Student: The target is a DUF1488 family protein from Derxia: MERSGPLHEHWLWLRLRDASGKRVTYLIERETLIALEGAEFSDLDQAYERHTDRIETAARQRFDAAGHGDAIVLTLDDLDGIG

The starting binder is an antibody Fv, numbered sequentially along each chain: VH: QVQLVQSGAEVKKPGSSVKVSCKASGGTFSDFIISWVRQAPGQGLEWMGWIWRFVDATNYAQKFQGRVIITADESSNTAYMELNSLKSEDTAVYYCAKINLWTEKIGGKRRSVKVFIWGQGTMVTVSS VL: DIVLTQTPLSLPVSLGDQASISCRSSQSLLQSSGNTQLHWYLQKPGQSPKLLIYKVSNRDSGVPDRFSGSGSGTDFTLKISRVEAEDLGVYFCSQMKNGLRATFGAGTKLELK

Predicted structure:
């Protein structure tokens, strides 16, 4: 699991790769992180640091159904795990 | 000024493929999220997918998965949409559209706006 | 997918009439953050769609104040107080609530009687 590429003002993104070279990109809107954190929200990097395990778990849960080169937007429901 | 200029009209036979180009200007191409949307004659708008070179990723609508390929050439600031195995129901105007994204401050919090800026459209006619 | 249902599909008017177009969403477009990505586009004959109203009620630059948008949750309305000839065309509502996928209403054709 790796977070790579330049920072974006409106989107947090990360990538997962497996041993076969399959790559999936995950995007999280600023709005989703604001909804998740409420008053605690300051910026995308800090939100990622506070929620690394939650974000990476949500991404892994959607990896097997995705194809190589796919992009997936993670929603608040994906991050809550509660639905 | 963001501008999207598309390739010219095409007439195709069933079973063939079409590749429409969308040349973008007025910004940094890798930052552009380019969507493709089609409109059959007298019908509404149907989203097909997007490409975003900043994250080097694509996303397709399920209906078009396996038939559509969206690519981009950064050296020419051009996105492409290729639709394979054409049928008469694929006759439509095909638009590329950039997502125009900015924020507005509401109650001390920044909130996003996501809207489309549209190319001029490309008519693709599929007939035998 | 979020389905947007527009009514009416055809709206014949005389110039100077008031016009009202409805867009109903299959699920609430209100995000937990309080944001609502519901937009209106006008497609004039032979042209591509152009942004008219963004986020329910905000007019795009250059859009006359005879256009107004309202609504919340699942129900949204576009109103034209006095229809002019340049207003004729097809009006689409659009949503982009979750991420970068969009859906559109079927459109409302505003046309002369």
């Amino acid at each position: 699991m790796e977070r790579s590429g330049p920072l974006h003002e409106h989107w947090l993104w990360l990538r997962l790769r497996d041993a076969s070279g399959k790559r999936v990109t995950y995007l999280i809107e600023r709005e989703t992180l604001i909804a998740l954190e409420g008053a605690e929200f300051s910026d995308l990097d800090q939100a990622y640091e506070r929620h690394t395990d939650r974000i990476e778990t949500a991404a892994r849960q959607r990896f097997d159904a995705a194809g190589h080169g796919d992009a997936i937007v993670l929603t608040l429901d994906d991050l809550d795990g509660i639905g | 000024q963001v501008q999207l200029v598309q390739s010219g009209a095409e007439v195709k036979k069933p079973g063939s493929s079409v590749k429409v180009s969308c040349k973008a200007s007025g910004g940094t191409f890798s930052d552009f999220i380019i969507s493709w949307v089609r409109q059959a004659p007298g019908q509404g708008l149907e989203w097909m997918g997007w490409i975003w070179r900043f994250v080097d990723a694509t996303n397709y609508a399920q209906k078009f998965q396996g038939r559509v390929i969206i690519t981009a050439d950064e050296s020419s600031n051009t996105a492409y949409m290729e639709l394979n195995s054409l049928k008469s129901e694929d006759t439509a105007v095909y638009y590329c559209a950039k997502i125009n994204l900015w924020t507005e401050k509401i109650g001390g919090k920044r909130r996003s706006v996501k809207v489309f800026i549209w190319g001029q459209g490309t008519m693709v006619t599929v007939s035998s | 997918d979020i389905v947007l249902t527009q009514t009416p599909l055809s709206l014949p008017v005389s110039l100077g009439d008031q016009a009202s177009i409805s867009c109903r969403s299959s699920q609430s477009l209100l995000q937990s953050s309080g944001n609502t990505q519901l937009h209106w586009y006008l497609q004039k004959p032979g042209q591509s769609p152009k942004l008219l109203i963004y986020k329910v009620s905000n007019r795009d630059s250059g859009v006359p104040d005879r256009f107004s948008g309202s609504g919340s949750g699942t129900d949204f309305t576009l109103k034209i107080s006095r229809v002019e000839a340049e207003d004729l065309g097809v009006y689409f509502c659009s949503q982009m609530k979750n991420g970068l996928r969009a859906t559109f209403g079927a459109g409302t054709k505003l046309e002369l009687k």

Where do they meet?

Tutor: Every structure and binding effect here is a model's prediction, not an experimental finding. Heavy-chain CDR-H2 covers the target's His8 and strand residues including Trp11, Trp13 and Leu27. CDR-H3 and light-chain CDR-L1 gather around the target's acidic Glu29 and Glu31.

Student: Would you expect heavy-chain L101K to destabilise the complex?

Tutor: No, it is predicted to stabilise it, and becomes the running best. In CDR-H3, Leu101 packs on target His10. Lysine instead lies against Trp11 and forms salt bridges with Glu29 and Glu31, which may outweigh the polar contacts lost nearby.

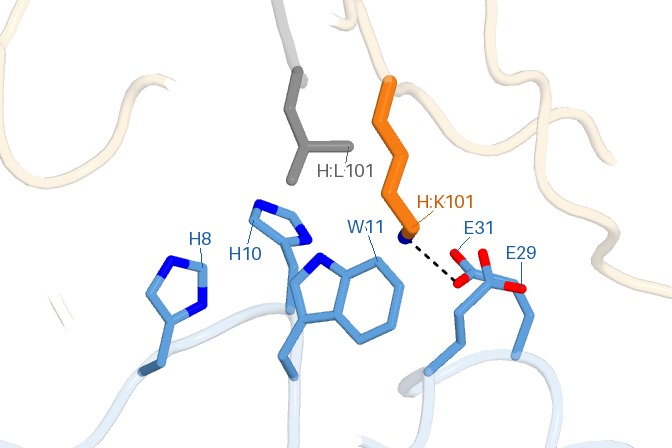
Heavy-chain L101K near target His10, Trp11, Glu29 and Glu31, with the old side chain gray, the new one orange and target residues blue. Here and below, any dashes link polar atoms that lie close in one sampled model; the text goes by what most predictions agree on, which may be fewer bonds.

Student: Does heavy-chain F54T/T103L improve binding?

Tutor: No, a large regression is predicted. Phe54 in CDR-H2 rests on target Pro6, Leu7 and His8, while Thr103 hydrogen-bonds to target Glu31. Threonine offers less surface than the ring, and leucine has no hydroxyl. Either could matter, but the variant cannot be placed reliably on the target.

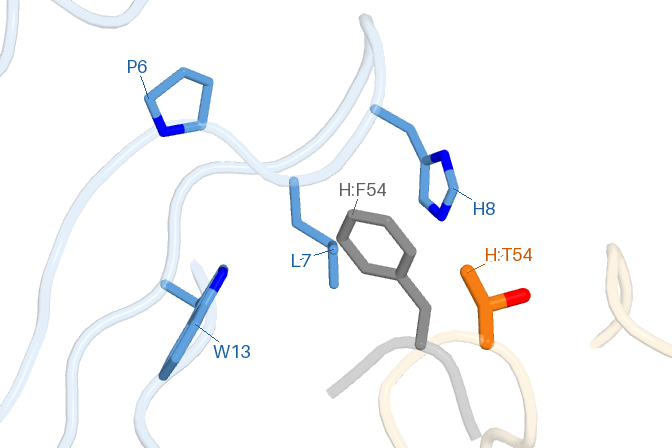
Heavy-chain F54T beside target Pro6, Leu7, His8 and Trp13.

Student: Does heavy-chain W50F/D56Q/N59M/K101N make a weaker binder?

Tutor: Yes, weaker in the prediction. Trp50 covers target Leu27 and Ala71, whereas the smaller phenylalanine only grazes Leu27. Methionine loses Asn59's hydrogen bond to the target Ala71 backbone, and Asn101 gives up both salt bridges. Position 56 makes little contact either way. No single loss can take the blame.

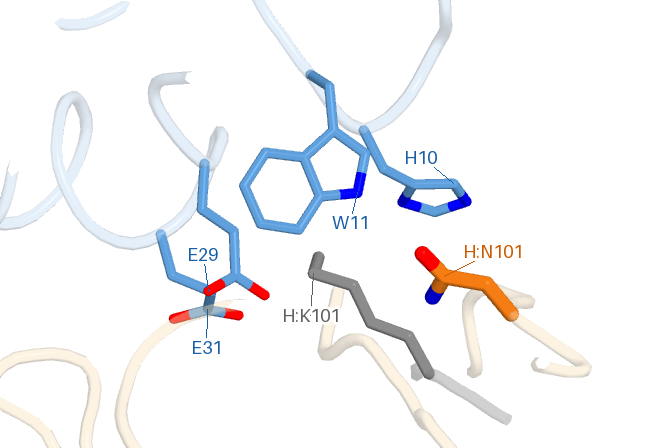
Heavy-chain K101N with target His10, Trp11, Glu29 and Glu31.

Student: How would you rate heavy-chain K101T/K114R for affinity?

Tutor: Negative, by the prediction. Arginine keeps Lys114's salt bridge to target Glu29, though not its packing. Short, neutral Thr101 hardly reaches Glu29 and loses lysine's salt bridges and Trp11 contact, plausibly the greater cost.

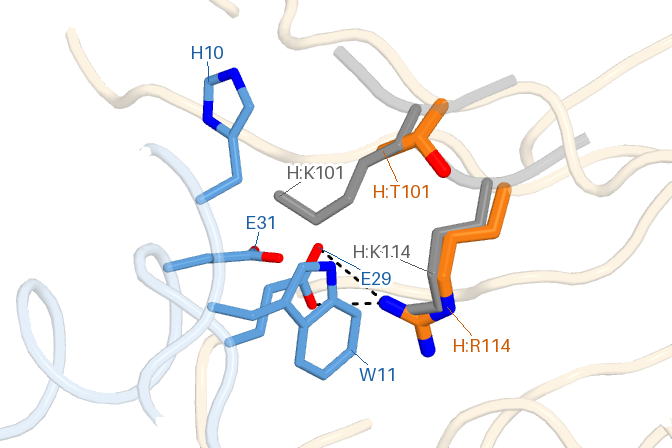
Heavy-chain K101T/K114R near target Trp11, Glu29 and Glu31.

Student: Would heavy-chain R110I/R111L destabilise the complex?

Tutor: No, the computed complex is more stable, so this is the new running best. Both arginines become hydrophobic, yet CDR-H3 position 110 still packs on target Ile34 and 111 still only brushes Glu31. Isoleucine is a natural partner for Ile34, but the contacts don't explain the gain.

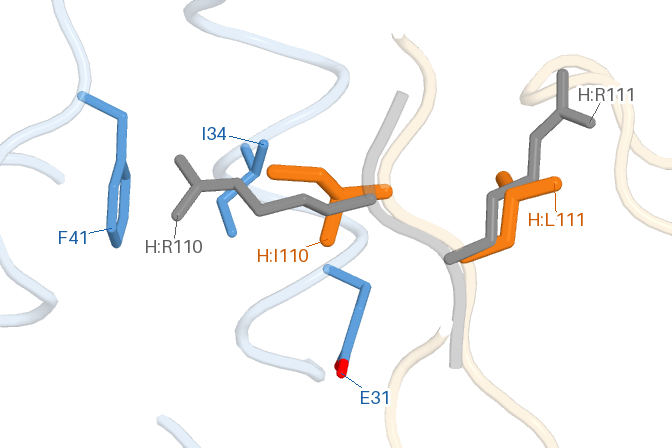
Heavy-chain R110I/R111L with target Glu31, Ile34 and Phe41.

Student: Is heavy-chain K101L with light-chain S33T an improvement?

Tutor: Yes, a predicted improvement, and both carry forward. The restored Leu101 trades the salt bridges for packing on target His10 and Trp11. Light-chain Ser33 only skims the target, while threonine, with its extra methyl, packs on Glu31, Ala35 and Leu76 and hydrogen-bonds to Glu31. Heavy-chain Ser112 also bonds to Glu31, as Thr103 lets go. Neutral partners may thus serve that glutamate well, though neither mutation is isolated.

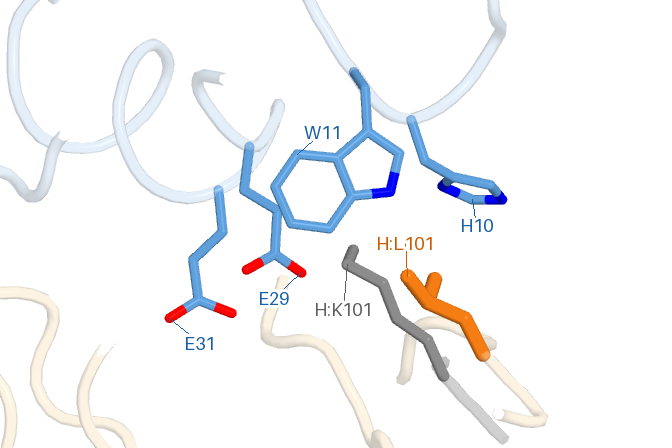
Heavy-chain K101L among target His10, Trp11, Glu29 and Glu31.

Student: Does heavy-chain D31E/T58G weaken binding?

Tutor: No, predicted binding is about the same, and the running best stays. Asp31 in CDR-H1 hardly meets target His8, and glutamate finds no steady partner. Position 58 bonds to target Ala71 backbone to backbone, which glycine can do too.

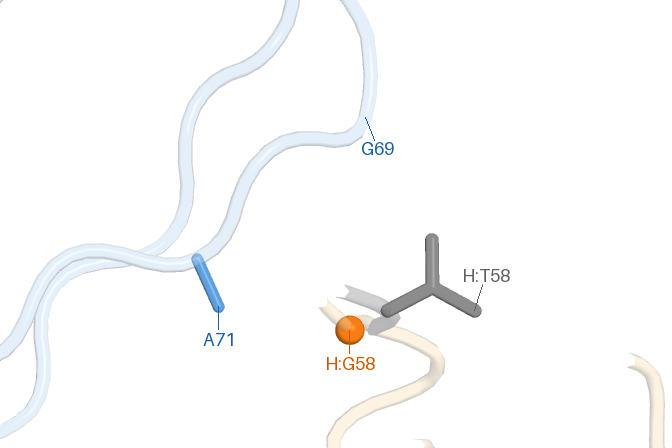
Heavy-chain T58G beside target Gly69 and Ala71.

Student: What is your rating for heavy-chain F54D/L111V?

Tutor: Negative for predicted affinity. Valine packs on target Glu31 just as Leu111 does. Phe54, however, lies against target Pro6, His8 and Trp13, and aspartate only grazes Leu7. Swapping a broad ring for a small charged group is the likelier cause.

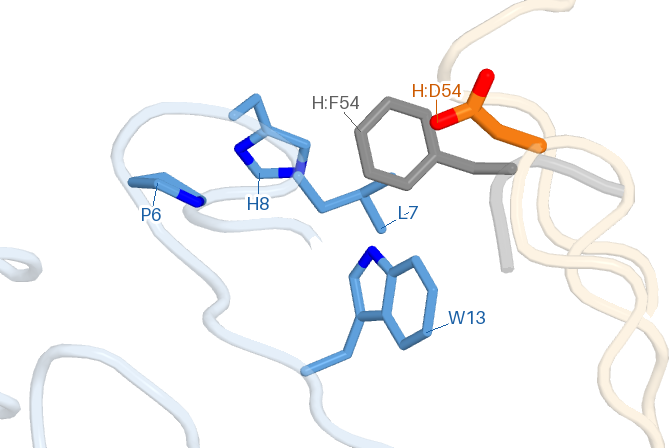
Heavy-chain F54D with target Pro6, Leu7, His8 and Trp13.

Student: Would you expect heavy-chain D31T with light-chain T33N to destabilise the complex?

Tutor: Yes, it is likely destabilised. Heavy-chain position 31 stays marginal. Light-chain Asn33 keeps the hydrogen bond to target Glu31 but loses threonine's packing on Glu31, Ala35 and Leu76, suggesting that the bond is only part of threonine's value.

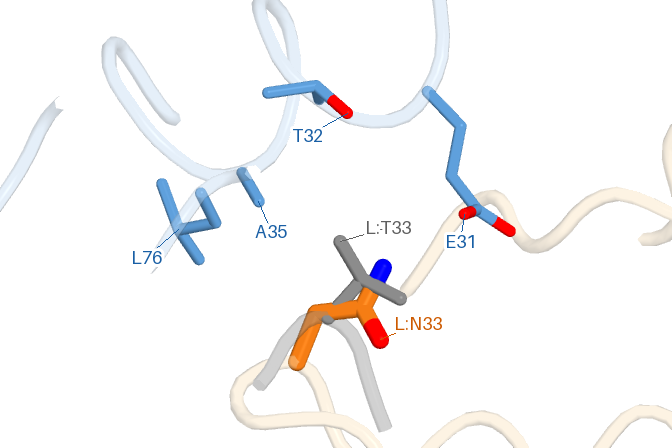
Light-chain T33N near target Glu31, Ala35 and Leu76.

Student: Does light-chain S32G/L100R improve binding?

Tutor: No, the prediction is far worse. Glycine loses Ser32's hydrogen bond to target Asp77 and its packing on Leu76. In CDR-L3, Leu100 sits against target Trp11 and Val73, and arginine leaves them for a salt bridge with Asp77. That charge pair apparently cannot repay the combined losses.

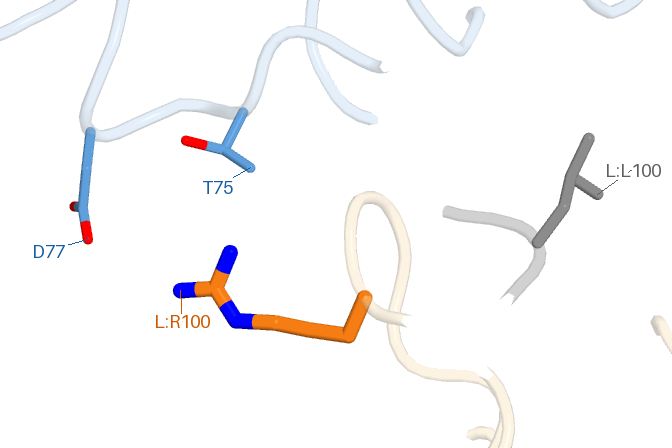
Light-chain L100R near target Thr75 and Asp77, with the old binder laid onto the new pose.

Student: Does heavy-chain L111R with light-chain A102P make a weaker binder?

Tutor: No, computed binding is essentially unchanged, so neither is kept. Arg111 packs on target Glu31 as leucine does, without forming a salt bridge. Light-chain position 102 has no steady target contact as alanine or proline.

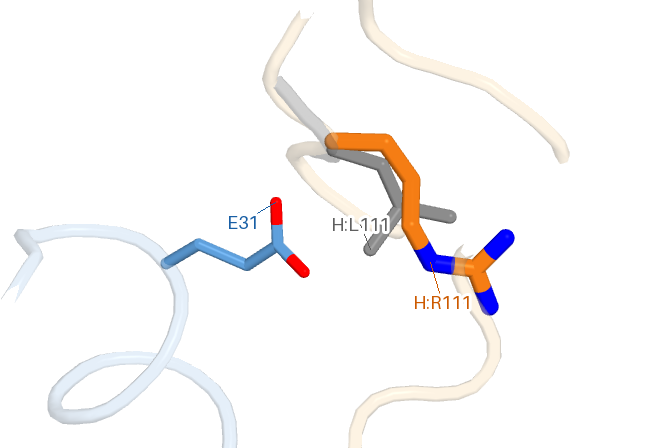
Heavy-chain L111R beside target Glu31.

Student: How do you rate heavy-chain W52M/L101Y with light-chain S32Y/T33K?

Tutor: Most likely negative for affinity, and the modelled pose shifts. Heavy-chain Met52 keeps target Trp11 and Leu27 but loses tryptophan's contact with His8, while Tyr101 keeps His10 but loses Trp11. Light-chain Tyr32 moves from target Leu76 and Asp77 to Ile34 and Ala35, and Lys33 holds none of threonine's contacts. The larger residues may fit poorly, but their effects cannot be separated.

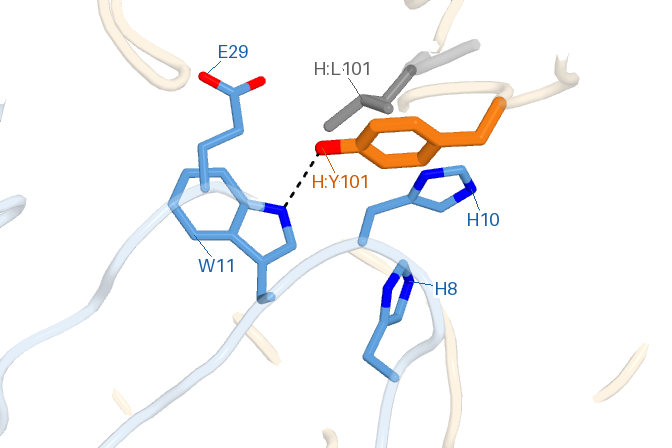
Heavy-chain L101Y with target His8, His10, Trp11 and Glu29.

Student: Would heavy-chain A57Y destabilise the complex?

Tutor: Yes, that is the prediction. Ala57 in CDR-H2 touches target Thr25. Tyrosine adds packing on Gly69, Asp70 and Ala71 and hydrogen bonds to the backbone of the first two. Meanwhile heavy-chain Phe54 loses target His8, and Val55 loses Leu27. The bulky ring may gain its own contacts by unseating the rest of the loop.

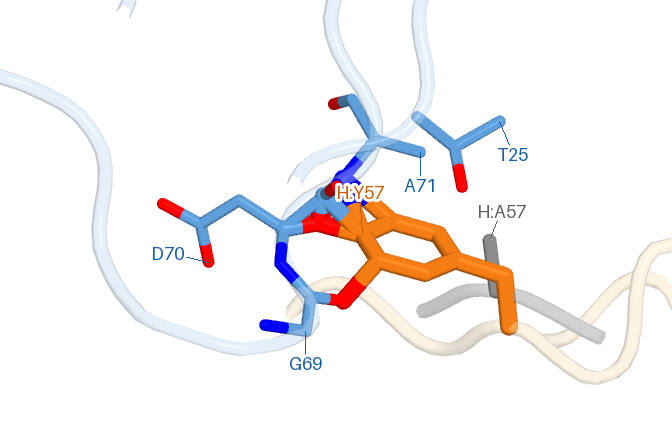
Heavy-chain A57Y near target Thr25, Gly69, Asp70 and Ala71.

Student: Is heavy-chain D56M/A57Y an improvement?

Tutor: No, a large predicted regression. Asp56's backbone hydrogen bond to target Arg23 disappears with methionine, and Tyr57 now only brushes Gly69. Since tyrosine alone costs less, D56M probably adds harm, perhaps because an acid better suits the neighbouring target Arg15 and Arg23.

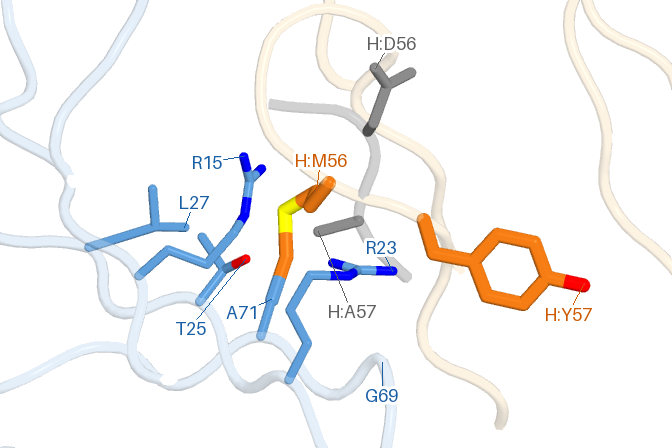
Heavy-chain D56M/A57Y with target Arg15, Arg23, Thr25 and Gly69.

Student: Does heavy-chain D31Q/W52F/R53L/V55A weaken binding?

Tutor: No, predicted binding is stronger, making this the running best. Where Asp31 scarcely touches, the longer, neutral glutamine packs on target His8 and hydrogen-bonds with Leu7's backbone and with His8. Phe52 retains tryptophan's partners, target His8, Trp11 and Leu27. Position 53 stays out of steady contact. Ala55 gives up target Thr25 and Leu27 but keeps Trp13 and its backbone bond to Arg15. Heavy-chain Ile33 and Phe54 now reach Trp11, so smaller side chains may let the loops settle closer, though the credit belongs to the set.

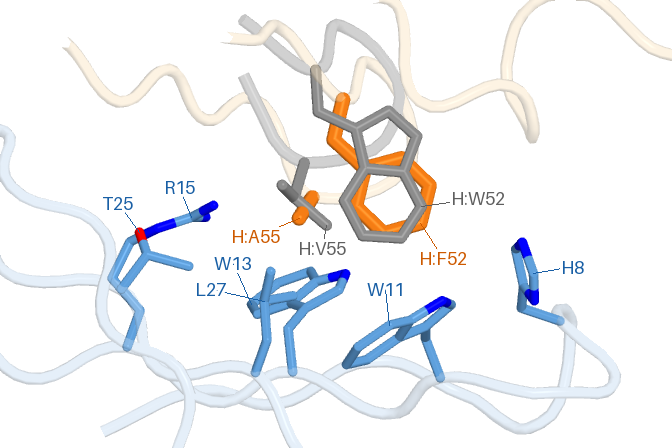
Heavy-chain W52F/V55A with target His8, Trp11, Trp13, Arg15 and Leu27.

Student: Which design is best overall?

Tutor: That one, with a confidently modelled interface and far better predicted binding than the start. It carries heavy-chain D31Q/W52F/R53L/V55A/R110I/R111L and light-chain S33T.

Its sequence is: VH: QVQLVQSGAEVKKPGSSVKVSCKASGGTFSQFIISWVRQAPGQGLEWMGWIFLFADATNYAQKFQGRVIITADESSNTAYMELNSLKSEDTAVYYCAKINLWTEKIGGKILSVKVFIWGQGTMVTVSS VL: DIVLTQTPLSLPVSLGDQASISCRSSQSLLQSTGNTQLHWYLQKPGQSPKLLIYKVSNRDSGVPDRFSGSGSGTDFTLKISRVEAEDLGVYFCSQMKNGLRATFGAGTKLELK

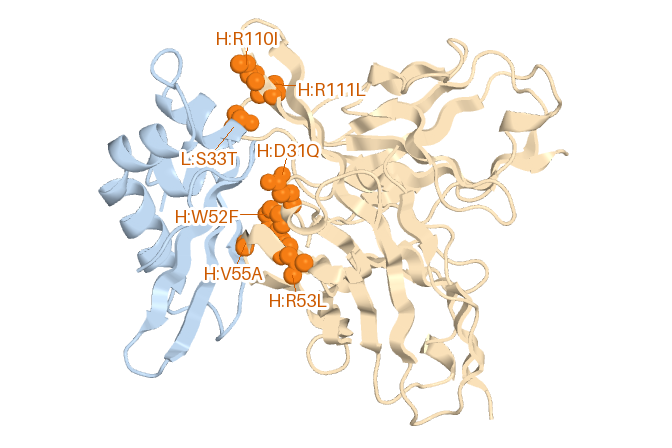
The final complex, target pale blue and binder pale orange, with side chains that differ from the start as orange spheres.

Student: What does this target want from a binder?

Tutor: The predictions favor aromatics at heavy-chain 50, 52 and 54 over the target's His8, Trp11, Trp13 and Leu27, with light-chain Leu100 on Trp11 and Val73. Around these they favor small residues at heavy-chain 55 and 57, Gln31 toward target His8, Asp56 by Arg23 and Asn59 on the Ala71 backbone. Heavy-chain 101 does well as leucine or lysine, both able to reach target Trp11.

Along the acidic edge, they favor heavy-chain Lys114 on target Glu29, Ser112 on Glu31 and Ile110 on Ile34. Light-chain Ser32 and Thr33 supply compact hydroxyl side chains that both pack and hydrogen-bond, to target Asp77 and Glu31 respectively. Heavy-chain 58 and 111 appear tolerant.

They disfavor tyrosine at heavy-chain 57, small polar residues at 54, and trading the light-chain packing for charge. Most of this comes from combined mutations, so it is firmer for groups of residues than for any one position.